Biochemist: The target is methylmalonyl-CoA epimerase from Bacillota: MKIDHIGYAVKQIDRALSSFKKLGFQFYHMIEDHDRNIKIIFGEKNNYRIELVCPLDKTKKSPVDAYLSKIGPTPYHICYQSANLEVDIENLKKQGFRVIIDPERAVAFNGKRVVFMMNIGFGLMEIVET

The starting binder is a nanobody: EVQLLESGGGEVQPGGSLRLSCAASGFTLSNTRMSWYRQAPGKQREWVSIISRSGETAYAESVKGRFTISRDNAKNTLYLQMSSLRAEDTAVYYCARFVRERVTPLRLKLYEYWGQGTLVTVKP

Here is the predicted structure of the unmutated complex.
Amino acid sequence: MKIDHIGYAVKQIDRALSSFKKLGFQFYHMIEDHDRNIKIIFGEKNNYRIELVCPLDKTKKSPVDAYLSKIGPTPYHICYQSANLEVDIENLKKQGFRVIIDPERAVAFNGKRVVFMMNIGFGLMEIVET
Amino acid sequence: EVQLLESGGGEVQPGGSLRLSCAASGFTLSNTRMSWYRQAPGKQREWVSIISRSGETAYAESVKGRFTISRDNAKNTLYLQMSSLRAEDTAVYYCARFVRERVTPLRLKLYEYWGQGTLVTVKP
């Protein structure tokens, strides 16, 4: 599986953008994901993709709350590309990964399915279907 | 209790247009993510389009630029506006609702609810 991007939790995308742009990243448009209660923006430098993620509505739970409160801004997952999502999920289960969030289509990925898995030695993994 | 009822299917000439409707009951459509799927004879069901709670949309490559998903929250109804129809668009079209539920402290499961479908036939 090829790496698609690194997910990076930030408190506020606007503030994070200035820091990442100074390091040479270029960013696309902002995407709001109300289903997950997050705002995201993809950025790129030298063919490396990064996904900045912050809470959309701070009065509701988001998937990045624990990372932000315990660590602050931080990378928190690597996303891999899968040509056959069912096969790759089963192979990863044999390696001790567990599905945390079922495969689900995401508007942020143009309707491609994404799944989150976890392994005690690896941590959080995201997989996006190609 | 949750019900999805598709309508608006029918026979159309190539290049023609149709608007499909999906009347929702048992839930508020504006609070959930909705999709259209289709199934041609002898083929697996395939994804067509999705609309998020915030109104963001995405489309399968085969329909991009020709189909538009939308909803009318006052009527609790999902729509699929189809234009520039082709023979390969012939299928039964389904609307679908997705619900994410936490089933254990560490596990979110996705539940899917489907309508009965409406047939679209594009003449060869």

Where does it sit?

Structural biologist: On target strands and loops around Ile31–Arg36 and Val99–Gly111, where acidic Asp35, Asp102 and Glu104 lie among hydrophobic residues. Each chain is numbered sequentially, without antibody conventions. All structures and binding effects here are computed, not measured.

Biochemist: Does the first trial, S52Y/R53K/K109T, leave the nanobody binding better or worse?

Structural biologist: Far worse, by prediction. Binder Arg53 originally rests against target Asp35, while Ser52 and Lys109 only graze the enzyme. The variant cannot be placed reliably, so the cause is unclear.

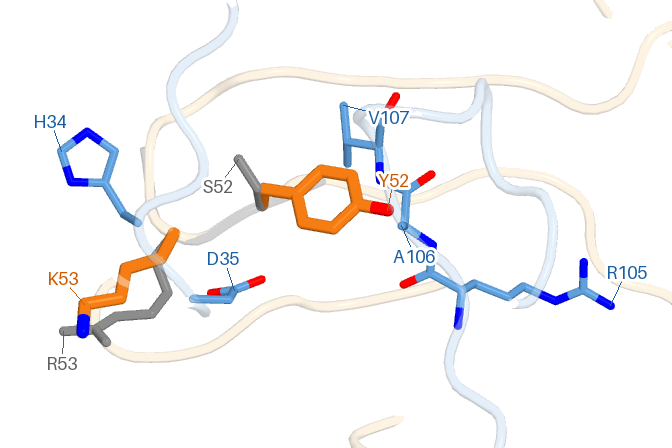
S52Y/R53K overlaid on the earlier pose, with old side chains gray, new ones orange, and target His34, Asp35 and Val107 blue. Only one of the repeated predictions is pictured each time, with dashes for its possible hydrogen bonds; the description keeps to bonds found in a majority of the models.

Biochemist: How would R53N/S54R/L110F change the interaction?

Structural biologist: It is predicted to weaken greatly. Beforehand, these positions touch target Asp35, His34 and Asp102/Glu104, respectively. Bulkier arginine and phenylalanine might crowd the site, but there is no dependable pose to check.

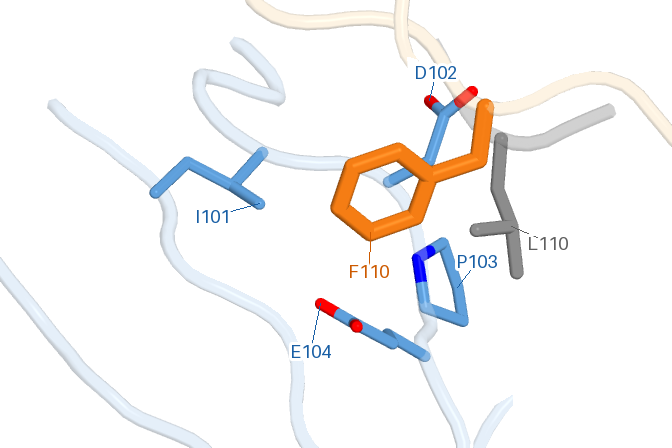
L110F beside target Asp102 and Glu104.

Biochemist: Is binding enhanced by L106W/R107W?

Structural biologist: No, predicted binding falls sharply, with no trustworthy pose. Binder Leu106 merely brushes the target, but Arg107 lies against target Val99 and Ile100 and salt-bridges Asp102. Tryptophan cannot supply that charge.

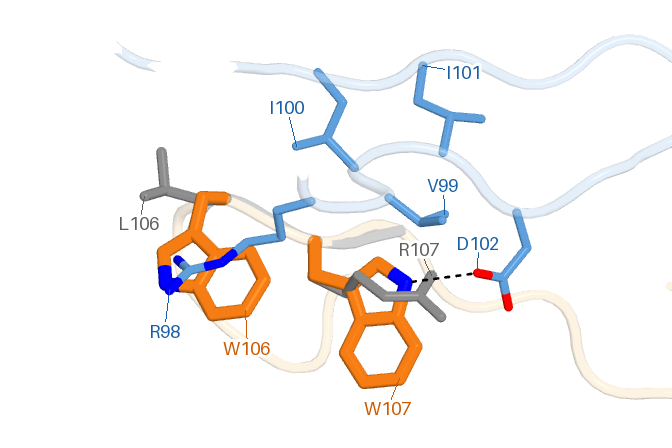
L106W/R107W beside target Val99, Ile100 and Asp102.

Biochemist: What's S54G/K109R/L110V likely to do?

Structural biologist: Enhance predicted binding, making this the best design so far. Binder Arg109 forms a salt bridge with target Asp102, which lysine hardly reached. Val110 preserves leucine's contacts, and Gly54 eases away from target His34. The bridge may help, though no mutation is isolated.

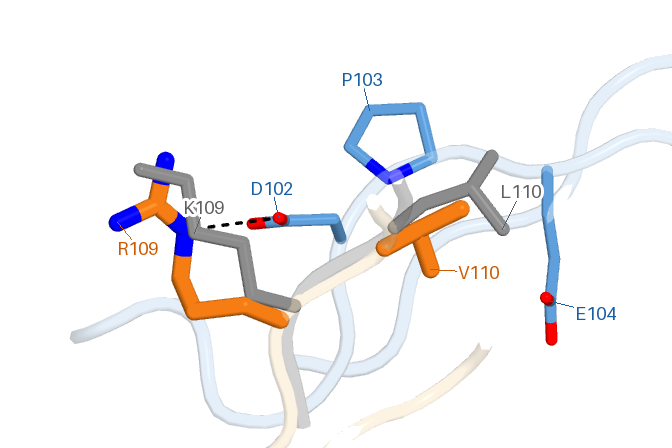
K109R/L110V beside target Asp102 and Glu104.

Biochemist: Against that design, is R33S/E56R/T104S better or worse?

Structural biologist: Worse, as modelled. Binder Ser33 hydrogen-bonds to target Asp35 but forfeits arginine's salt bridge to Glu104, a plausible cost. The pose shifts, position 56 moves from target Val107 to His34, and several framework contacts with target Arg105 disappear. Binder position 104 stays uninvolved.

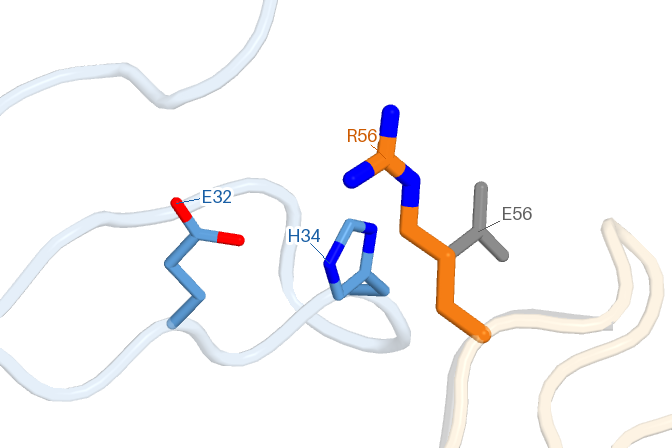
E56R near target Glu32 and His34, with the old binder overlaid on the new pose.

Biochemist: How would I50S/E56Y/R100W affect the interaction?

Structural biologist: It would be much weaker, by prediction. No reliable pose emerges, but serine could lose binder Ile50's packing against target Arg105, and tryptophan cannot reproduce binder Arg100's salt bridge to target Glu104.

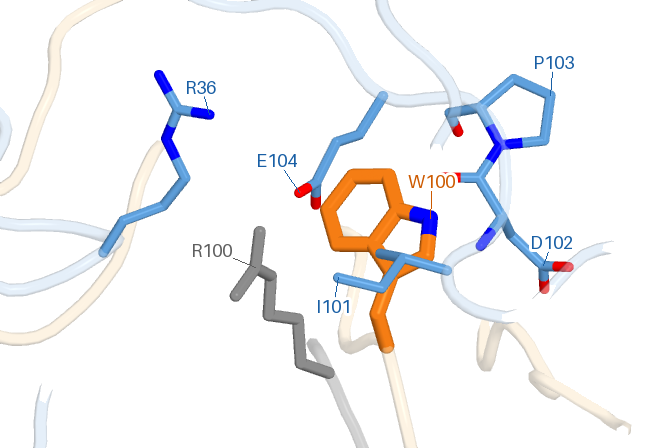
R100W overlaid on the earlier pose, near target Arg36 and Glu104.

Biochemist: Does E56R/L106F enhance binding?

Structural biologist: No, predicted binding is essentially unaltered, so neither is kept. Binder Arg56 removes a like-charge pairing with target Glu32 and touches Ile31 as well as Val107, without evident benefit. Phe106, like leucine, only skims target Ile100.

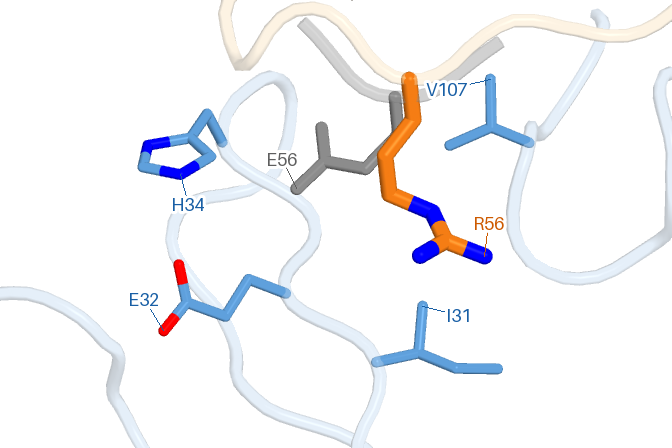
E56R beside target Ile31, Glu32 and Val107.

Biochemist: What's F98K/L106F likely to do?

Structural biologist: Diminish binding, the prediction says. Neither phenylalanine nor lysine at binder position 98 steadily contacts the target, and 106 remains peripheral. Binder Tyr37 loses its hydrogen bond to target Arg105, so the effect may be indirect.

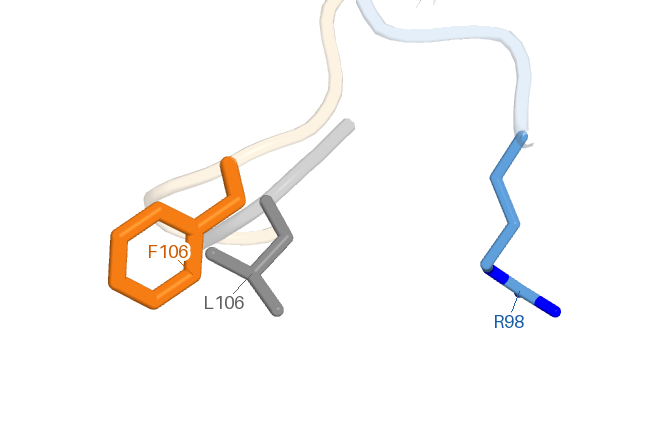
L106F near target Arg98.

Biochemist: Does R33H/L108H/V110N bind better or worse?

Structural biologist: Far worse, as computed. Binder His33 lacks the salt bridge to target Glu104. His108 loses packing against target Ile101 and a backbone bond to Asp102. Asn110 adds hydrogen bonds but leaves target Glu104. New polar contacts apparently cannot replace the lost charge and packing.

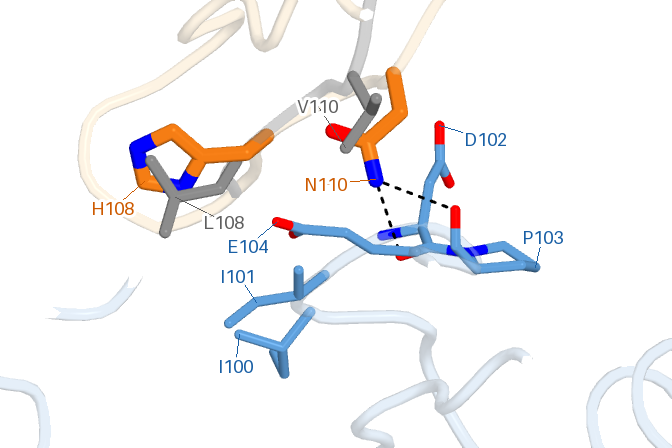
L108H/V110N along target Ile100–Glu104.

Biochemist: How would E56Y/R107F/L108Y change things?

Structural biologist: The modelled interaction weakens greatly. Binder Tyr108 preserves leucine's contacts, and Tyr56 adds packing against target Glu32. Phe107 still packs, but loses arginine's salt bridge to target Asp102 and hydrogen bond to the Val99 backbone, which may explain the drop.

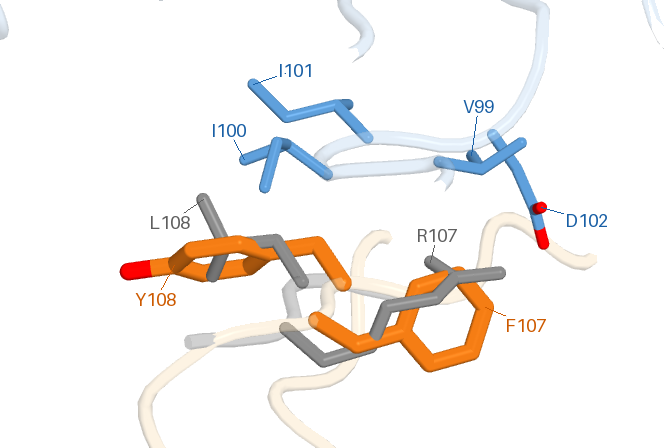
R107F/L108Y along target Val99–Asp102.

Biochemist: Is binding enhanced by R33S/F98K?

Structural biologist: Yes, in the prediction, and both carry forward. Binder Ser33 gives up target Glu104 and hydrogen-bonds to Asp35, while previously idle position 98 now salt-bridges both acids. Each mutation appeared in a losing trial; together, removing Arg33 plausibly lets lysine reach those acids. The gain comes despite binder Ile50 losing its packing and Arg109 its salt bridge.

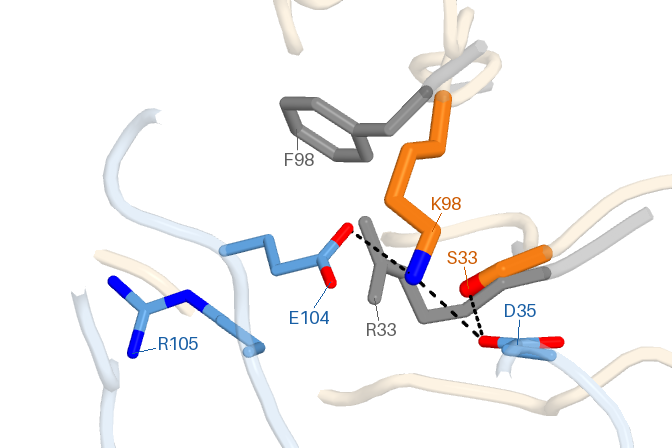
R33S/F98K beside target Asp35, Glu104 and Arg105.

Biochemist: What's L106F/V110Y likely to do to that design?

Structural biologist: Greatly diminish predicted binding. Binder Tyr110 keeps the backbone bond to target Asp102 but loses valine's packing there. Position 106 still hardly engages, so I suspect the ring at 110 fits poorly.

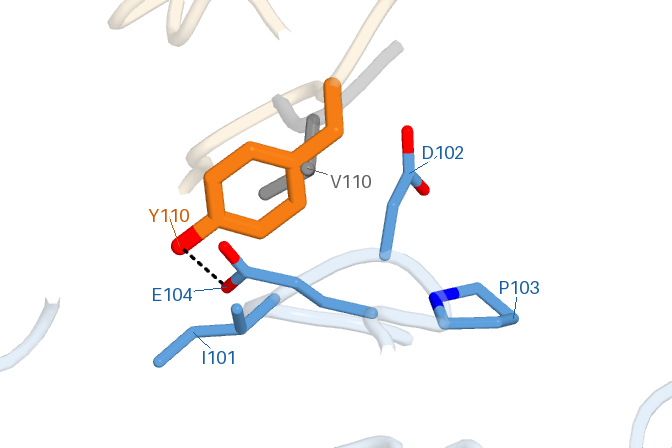
V110Y beside target Asp102 and Glu104.

Biochemist: Is R53W/E56Y/K98H better or worse?

Structural biologist: Far worse, by prediction. Binder His98, probably neutral, loses lysine's bridges to target Asp35 and Glu104, and Trp53 keeps target His34 but releases Asp35. Tyr56's added contacts with target Ile31 and Glu32 apparently cannot compensate.

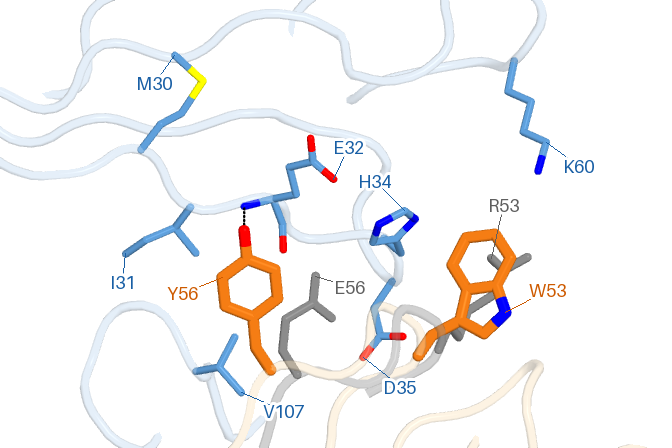
R53W/E56Y near target Ile31, Glu32, His34 and Asp35.

Biochemist: How would T32Y/E56I/L108I change the interaction?

Structural biologist: It is predicted to strengthen, giving a new best design so far. The contacts don't explain why: binder Tyr32 makes no steady contact, Ile56 still meets target Val107, Ile108 retains leucine's interactions, and Tyr37 loses its bond to target Arg105. Isoleucine may suit hydrophobic Val107 better than glutamate does.

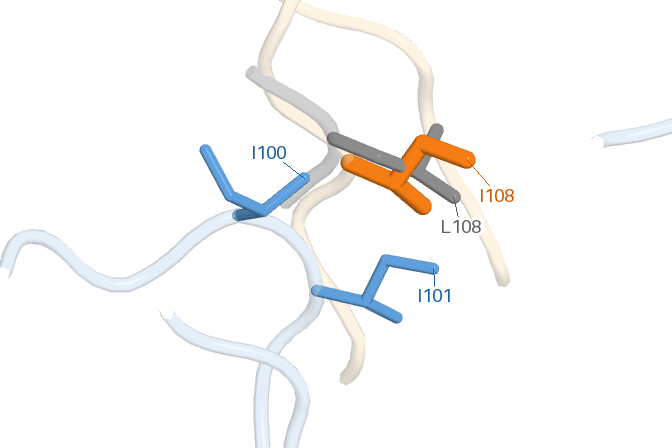
L108I beside target Ile100 and Ile101.

Biochemist: Does K98Q/L106F enhance binding?

Structural biologist: No, modelled binding diminishes. Binder Gln98 keeps a hydrogen bond to target Arg105's backbone but loses the salt bridges, and binder Arg100 leaves target Asp35. With 106 still marginal, the missing charge is the likelier cause.

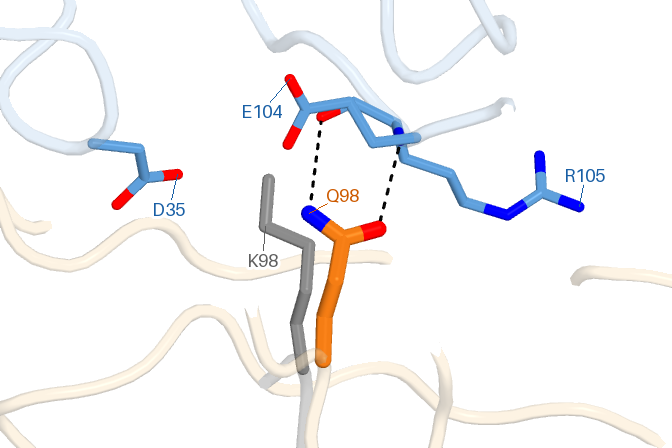
K98Q beside target Asp35, Glu104 and Arg105.

Biochemist: What's S52D/L106I likely to do?

Structural biologist: Little to predicted binding, so neither is kept. Binder Asp52 retains target Val107 and gains a hydrogen bond to His34's backbone, perhaps offset by repulsion from target Asp33. Ile106 still just grazes target Ile100.

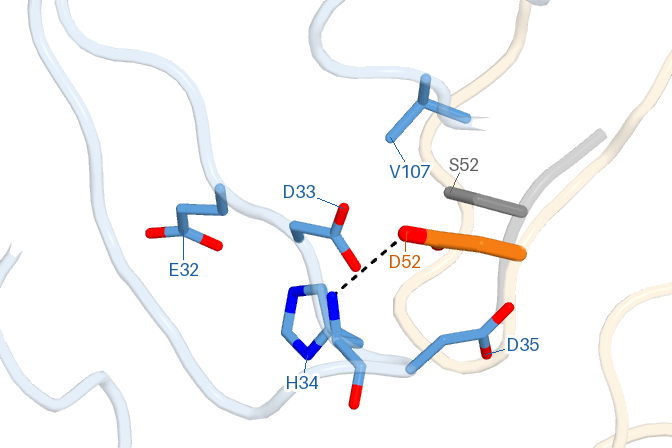
S52D beside target Asp33, His34 and Val107.

Biochemist: Which design is best overall?

Structural biologist: The one carrying T32Y/R33S/S54G/E56I/F98K/L108I/K109R/L110V, with a confidently modelled interface and far better predicted binding than the start: EVQLLESGGGEVQPGGSLRLSCAASGFTLSNYSMSWYRQAPGKQREWVSIISRGGITAYAESVKGRFTISRDNAKNTLYLQMSSLRAEDTAVYYCARKVRERVTPLRIRVYEYWGQGTLVTVKP

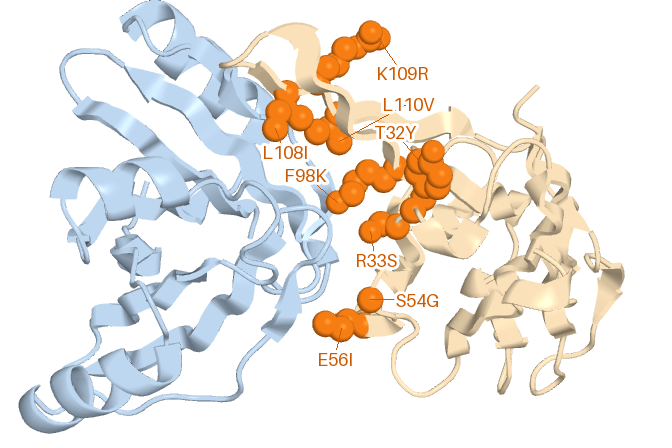
The final complex, with the target pale blue, the binder pale orange and mutated side chains as orange spheres.

Biochemist: So what does this target want?

Structural biologist: The predictions favor positive charges that reach its acids: binder Lys98, paired with a small Ser33, for target Asp35 and Glu104; Arg100 for target Glu104; and Arg107 for target Asp102. They also favor aliphatic residues at binder 108 and 110, whose backbones hydrogen-bond along target Ile100–Asp102. Around that core, binder Trp47 covers target Arg105, Arg53 meets target His34, and Ile56 meets target Val107.

They disfavor removing those CDR3 charges, replacing binder Arg53, placing tyrosine at 56, or putting aromatic or polar residues at 108 and 110. Those warnings are inferences, since every trial combines mutations.